# Minibinder substitutions against UPF0102 protein GX755_04720

A lone tyrosine is the only aromatic residue at this site on UPF0102 protein GX755_04720, from Bacillota. It sits on a helix of mixed aliphatic and acidic side chains, near a loop and a strand arginine. All structures and binding effects described here are computed, and none is measured.

Target sequence: MKDKMKDKRKQTGQLGEEIALAYLLDQGYRLLTRNYQCSLGEVDLIVAKQDTLVFVEVRTRHGVRYGSPEESVSRTKRDRVRRVAQYYLKSYSNKDVPIRFDVVGIALGSQNEVVKLNHIQGAF

Starting binder, 68 residues: MLTKEERYRKELAGVRETVRALIGNPRLLEAYYNSLERRYPDPEARRILREIFDEAAAEFRAALRAAQ

Predicted structure:
Amino acid sequence: MKDKMKDKRKQTGQLGEEIALAYLLDQGYRLLTRNYQCSLGEVDLIVAKQDTLVFVEVRTRHGVRYGSPEESVSRTKRDRVRRVAQYYLKSYSNKDVPIRFDVVGIALGSQNEVVKLNHIQGAF
Amino acid sequence: MLTKEERYRKELAGVRETVRALIGNPRLLEAYYNSLERRYPDPEARRILREIFDEAAAEFRAALRAAQ
Repeated sequence: MKDKMKDKRKQTGQLGEEIALAYLLDQGYRLLTRNYQCSLGEVDLIVAKQDTLVFVEVRTRHGVRYGSPEESVSRTKRDRVRRVAQYYLKSYSNKDVPIRFDVVGIALGSQNEVVKLNHIQGAF
Repeated sequence: MLTKEERYRKELAGVRETVRALIGNPRLLEAYYNSLERRYPDPEARRILREIFDEAAAEFRAALRAAQ
């Protein structure tokens, strides 16, 4: 039971990340890194558009209505992602690059079809 | 020892689920396909990708006919 539920949530998260990436590419973003990890934490997607560097948290759930992405991302998580971004920037070629933190929320139906996609730019 | 085709089929095993999630959104489906082609330049991987997308499209068309 526990192992099957954990596997299902991992699969749902991976599906959501693929959908979010497809969406962002369609909107003109370029992918820089997926699943970036360092000792300070993790960021789902790092993308760029018009010289703005964007760190993206992807949130995926089954069902039609869940709270806004900003309300769901805790202060502790926001601070962690900001620290990861600073660490990423140490190796980035333009250290004065504008940065932004986005959330992409995806609602899936009972057959895993995309029902709703909400892209919140500057969510934190 | 796995053949090249067998390795790609294992590596691409999750693509079918994503295509099914996107089949009702042609613009996102095309963006997804293009992203996969950039990740997999090898013609063998691209052949397998086309097969997966074609099979999902056939499933969708069959489901539409059954609902009429």

Binder helix 1 initially meets target Leu15, Ile19, Asn112 and Val114, while helix 2 meets target Glu18, Tyr23 and Asp26. Every substitution is in the binder, and each mutant is built on and compared with the best so far, called the working design.

Mutant 1. Owing to L22F/S35N, the complex is predicted to weaken. Binder Leu22, in helix 1, rests on target Ile19, and phenylalanine extends that contact to target Ala22. In helix 2, Asn35 lies against target Leu25, which serine only grazes. The added contact brings no benefit, and neither substitution can be singled out.

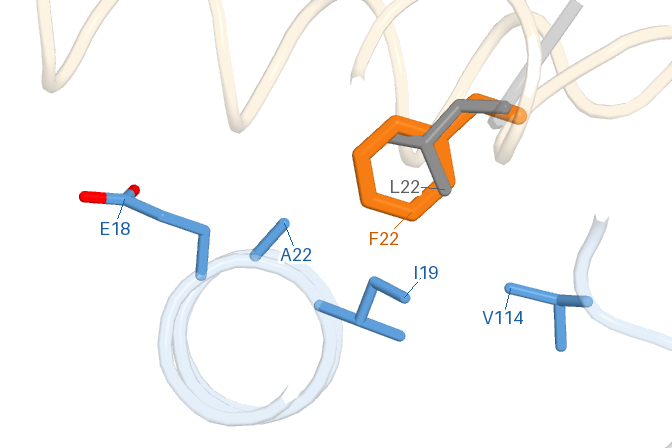
L22F is shown near target Glu18, Ile19, Ala22 and Val114, with the old side chain gray, the new one orange and target residues blue. Each close-up shows one of several predicted models, with close polar atoms joined by dashes; the text follows the consensus of the predictions, so the two can differ.

Mutant 2. The binder with R27Y should bind much less avidly than the working design. Binder Arg27, in helix 2, lies against target Asp26 and forms a salt bridge with it. Tyrosine gives no reliable docked structure, plausibly because a neutral ring cannot replace that charge pairing.

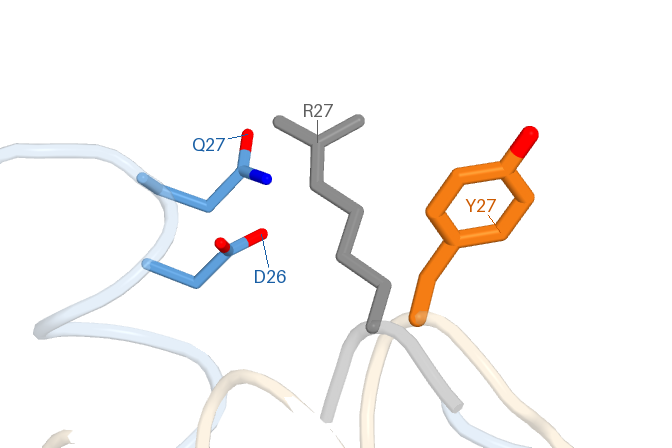
R27Y is shown near target Asp26 and Gln27.

Mutant 3. Per the model, L28F probably impairs recognition of the target. Binder Leu28, in helix 2, touches target Tyr23, and phenylalanine also reaches target Asp26. Binder Thr18, Ala21 and Ala31 gain contacts, but binder Tyr32 leaves target Glu18. The larger ring may shift how the helices sit.

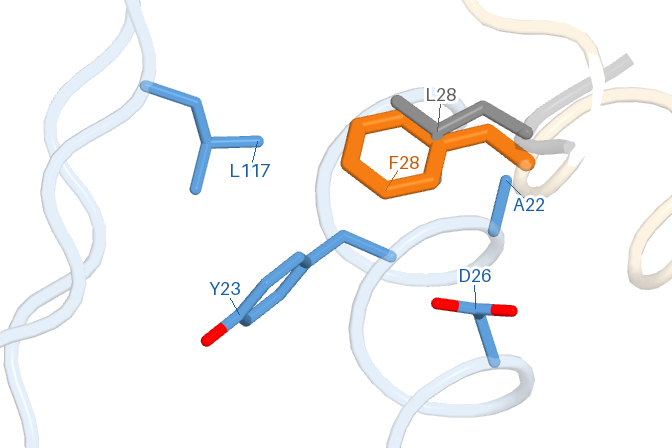
L28F is shown near target Ala22, Tyr23, Asp26 and Leu117.

Mutant 4. L28S falls far below the working design in predicted binding. No dependable placement of the binder emerges. Serine is small and polar, so it likely cannot cover target Tyr23 as leucine does. With both a larger and a smaller residue faring worse, leucine's size appears well matched.

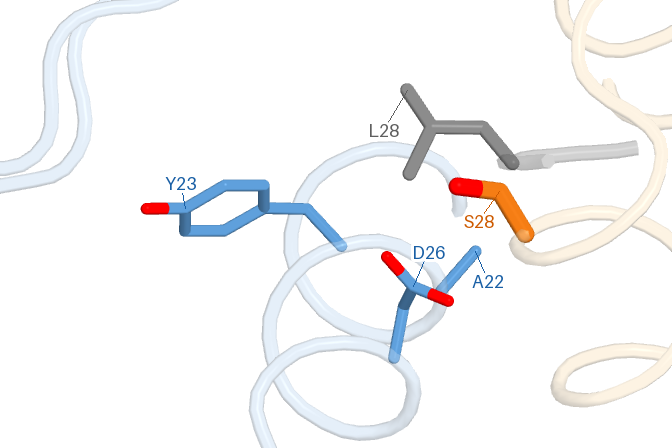
L28S is shown near target Ala22, Tyr23 and Asp26.

Mutant 5. With A31G/Y32I, the modelled complex weakens sharply. These helix 2 positions originally contact target Asp26 and Glu18, respectively, and the mutant has no well-defined binding mode. Glycine removes a methyl group and tends to loosen helices, while isoleucine removes a ring. Either could contribute.

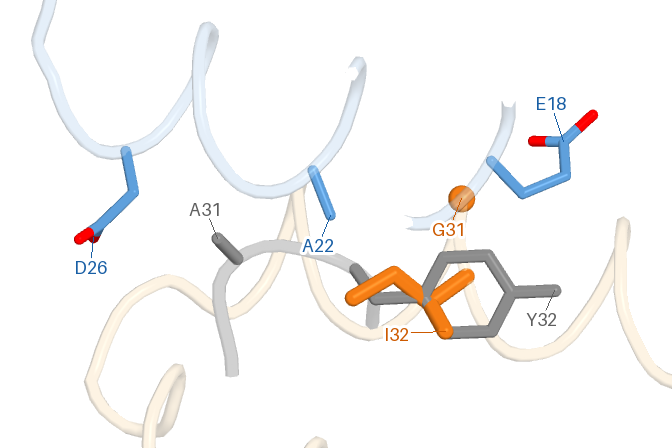
Y32I and A31G are shown near target Glu18, Ala22 and Asp26.

Mutant 6. The Y32N binder is expected to bind far less avidly than the working design. Its position on the target becomes uncertain. Binder Tyr32 lies against target Glu18, and a short polar amide probably offers too little surface to take the ring's place.

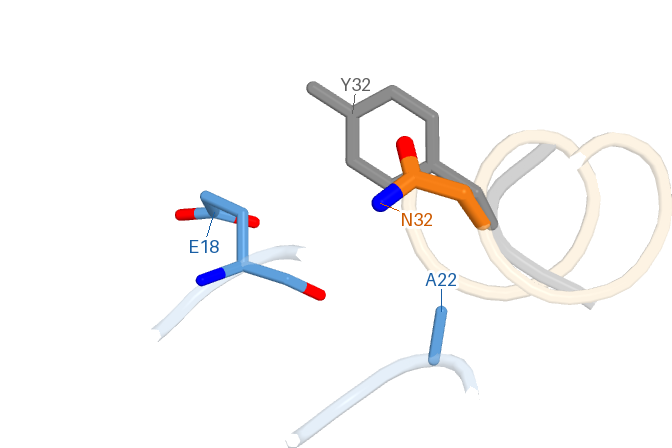
Y32N, laid onto the earlier design's pose, is shown near target Glu18 and Ala22.

Mutant 7. In the model, Y32F/L36K probably enhances recognition. Phenylalanine keeps the contact with target Glu18, which therefore needs no hydroxyl. One helical turn along, binder Leu36 has no lasting target contact, whereas lysine forms a salt bridge to Glu18. Binder Ala31 also shifts from target Asp26 to Ala22. The new charge pair is a plausible cause, though it is not isolated. Both substitutions enter the working design.

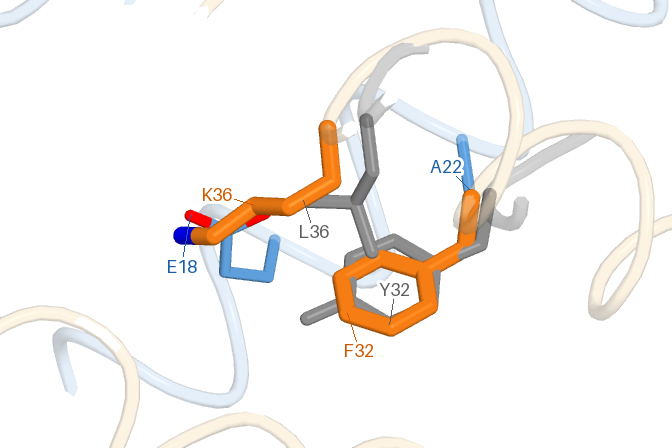
Y32F and L36K are shown near target Glu18 and Ala22.

Mutant 8. A21E/F32I greatly underperforms the working design in the predictions. Binder Ala21, in helix 1, nestles against target Leu15 and Ile19 and makes a backbone-to-backbone hydrogen bond with target Val114. The mutant cannot be placed with confidence. Glutamate may be too large and charged for this nonpolar spot, but the ring against target Glu18 is removed as well.

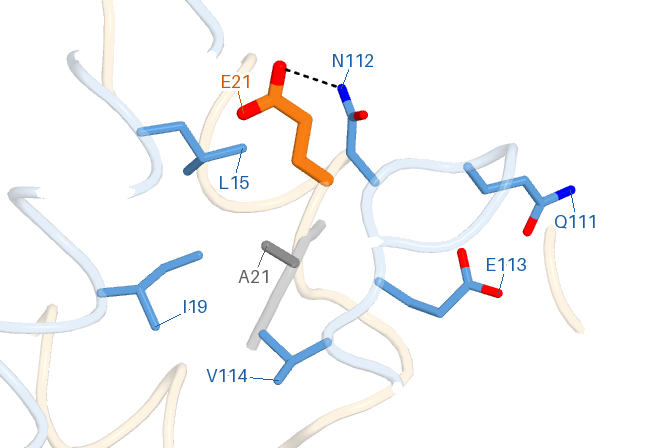
A21E is shown near target Leu15, Ile19, Gln111, Asn112, Glu113 and Val114.

Mutant 9. Owing to L22F alone, the computed complex weakens greatly. Leucine's contact with target Ile19 gives way to an unresolved binding mode. This agrees in direction with mutant 1 and suggests that the bulkier ring fits poorly here.

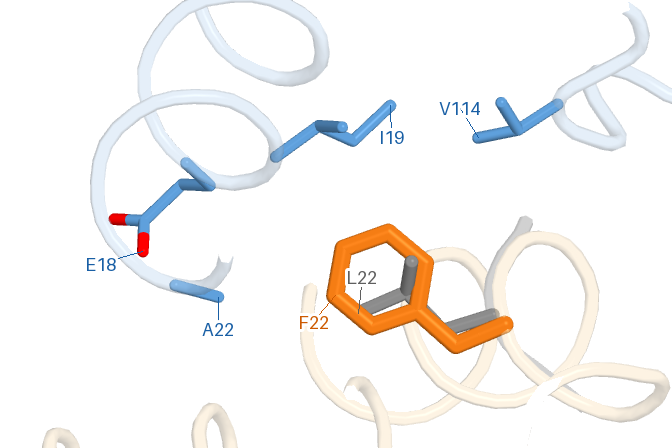
L22F is shown near target Glu18, Ile19, Ala22 and Val114.

Mutant 10. The binder with E17D/A57V is predicted to bind more avidly than the working design. Binder Glu17, in helix 1, contacts target Leu15 and hydrogen-bonds to target Asn112. The shorter aspartate loses that bond and only brushes Leu15. Position 57, in helix 3, stays off the target with either residue. The contacts do not explain the gain. Both substitutions are carried forward.

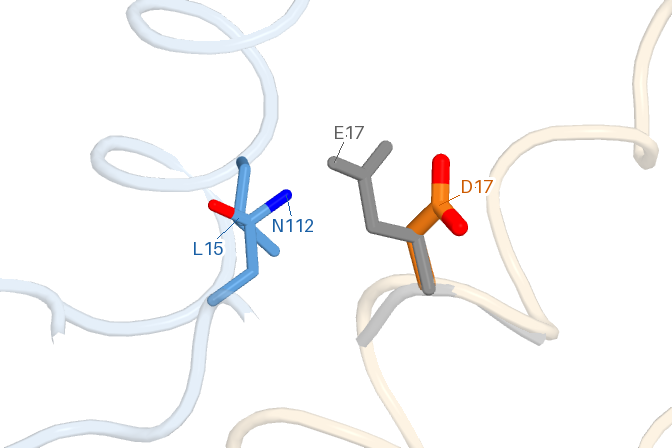
E17D is shown near target Leu15 and Asn112.

Mutant 11. According to the model, F53H probably impairs recognition severely. Neither side chain at this helix 3 position holds a target contact. Even so, binder Arg39 loses its salt bridge to target Glu18 and its contact with target Arg34, while binder Ala31 regains target Asp26. A more polar ring may disturb the binder's own core and so move helix 2.

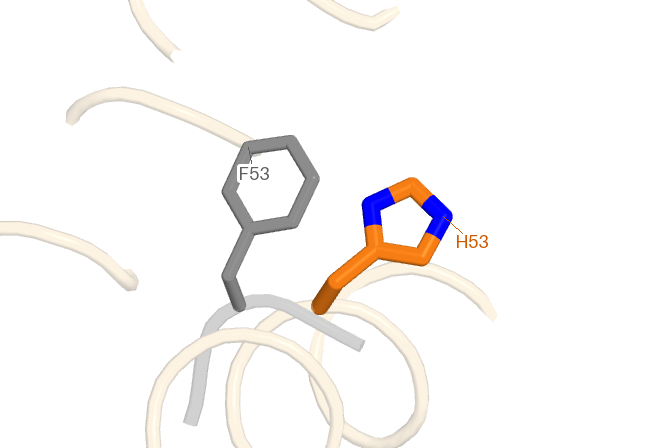
F53H is shown with no target residue close enough to be drawn.

Mutant 12. D17E/R27A stands well below the working design in predicted binding. The restored glutamate only skims target Leu15 and Asn112, and alanine gives up the salt bridge to target Asp26. Binder Ala21 also loses target Ile19, and binder Arg39 loses target Arg34. Mutant 2 makes the missing arginine a likely cause, although the reversion may contribute.

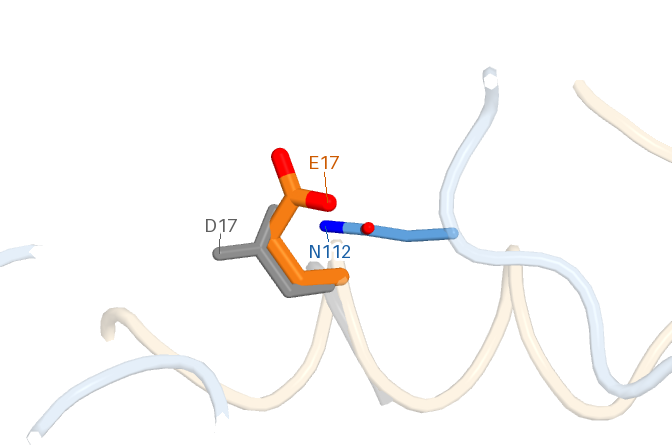
D17E is shown near target Asn112.

Mutant 13. With N25H, the complex is predicted to strengthen. Binder Asn25, in the loop between helices 1 and 2, makes no persistent target contact. Histidine lies against target Val114 and hydrogen-bonds to its backbone. The imidazole seems suited to both jobs, offering a flat face and polar nitrogens. The working design now includes His25.

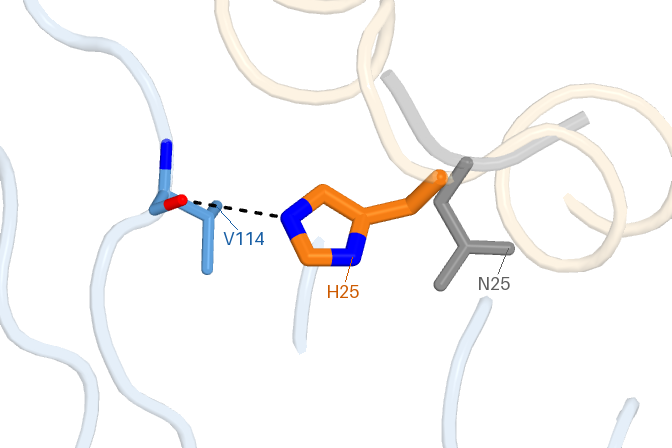
N25H is shown near target Val114.

Mutant 14. The H25N/K36L binder should bind much less avidly than the working design. These reversions remove both of histidine's interactions with target Val114 and lysine's salt bridge to target Glu18. Binder Leu28 also loses target Ala22. The drop is consistent with both residues helping, but it does not measure Lys36 separately.

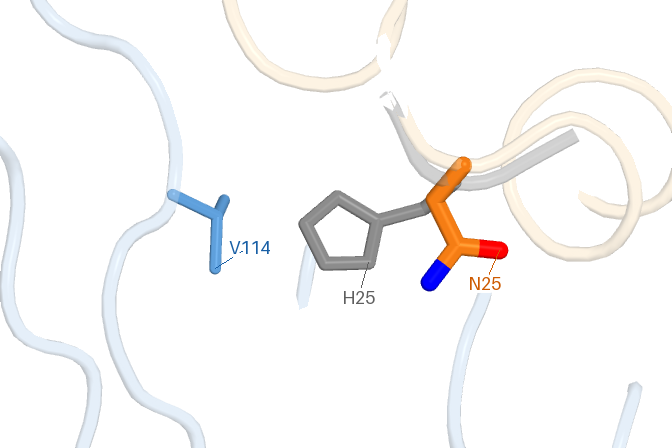
H25N is shown near target Val114.

Mutant 15. Per the model, F32I probably impairs recognition. Isoleucine contacts target Leu21 and Ala22 in place of Glu18. Binder His25 loses its hold on target Val114, and binder Ala31 leaves target Ala22. Hydrophobicity alone seems insufficient at position 32, where a flat ring may help set the binder's orientation.

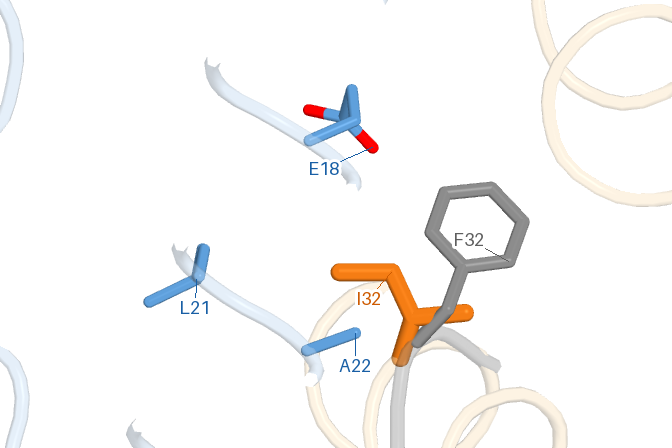
F32I is shown near target Glu18, Leu21 and Ala22.

Mutant 16. H25L/F32K trails the working design by a wide margin in predicted binding. No trustworthy docked arrangement is found. Leucine's side chain cannot hydrogen-bond to target Val114, and lysine, although opposite in charge to target Glu18, lacks the ring. Their separate effects are unknown.

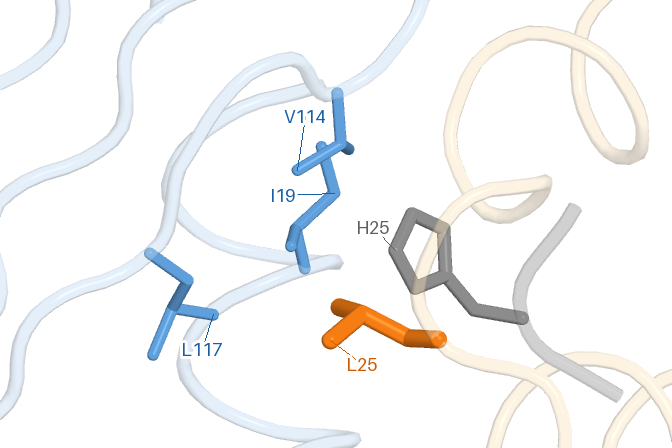
H25L is shown near target Ile19, Val114 and Leu117.

Mutant 17. Owing to R20I/A31V, the modelled complex weakens. Binder Arg20, in helix 1, hydrogen-bonds to the backbone of target Gln111, whereas isoleucine only grazes target Gln111 and Glu113. Valine at position 31 adds target Leu25 and Asp26 to alanine's contact with Ala22. Meanwhile binder Leu28 loses target Ala22, and binder Arg39 loses target Arg34. The missing bond or crowding by valine could be responsible.

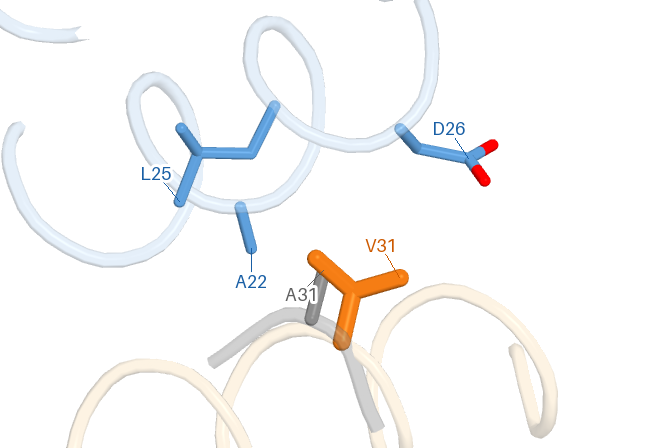
A31V is shown near target Ala22, Leu25 and Asp26.

Mutant 18. The binder with A21G is expected to bind less avidly than the working design. Glycine keeps the backbone hydrogen bond to target Val114 but loses target Leu15 and Ile19. Alanine's methyl group apparently fills useful space, and may also steady helix 1.

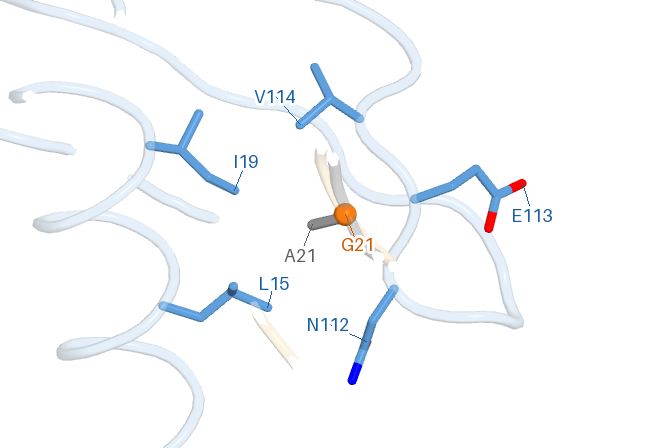
A21G is shown near target Leu15, Ile19, Asn112, Glu113 and Val114.

The best design overall is mutant 13, carrying E17D/N25H/Y32F/L36K/A57V. Its interface is modelled with confidence, and its predicted binding is far better than the starting binder's.

Final sequence: MLTKEERYRKELAGVRDTVRALIGHPRLLEAFYNSKERRYPDPEARRILREIFDEAVAEFRAALRAAQ

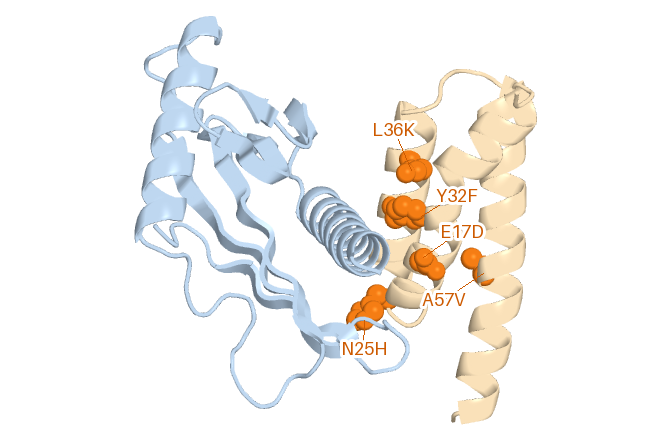
The whole final complex is shown with the target pale blue, the binder pale orange and side chains that differ from the start as orange spheres.

For this target, the predictions favor closely sized nonpolar side chains on its helix: binder Ala21 against target Leu15 and Ile19, binder Leu22 against Ile19, and binder Leu28 against Tyr23. They also favor an aromatic ring at binder position 32, against target Glu18. Alanine at binder position 31 is preferred too, though it is only varied alongside other substitutions.

Positive charges suit the target's acidic residues, with binder Arg27 facing Asp26 and binder Lys36 and Arg39 facing Glu18. The target loop offers backbone hydrogen bonds, at Val114 to binder Ala21 and His25 and at Gln111 to binder Arg20. Of these polar side chains, only Arg27 and His25 have support from single substitutions.

The predictions disfavor phenylalanine at binder positions 22 and 28, serine at 28, glycine at 21, loss of the charge at 27 or the ring at 32, and histidine in place of Phe53 away from the interface. Extra contact from a bulkier side chain does not by itself improve predicted binding.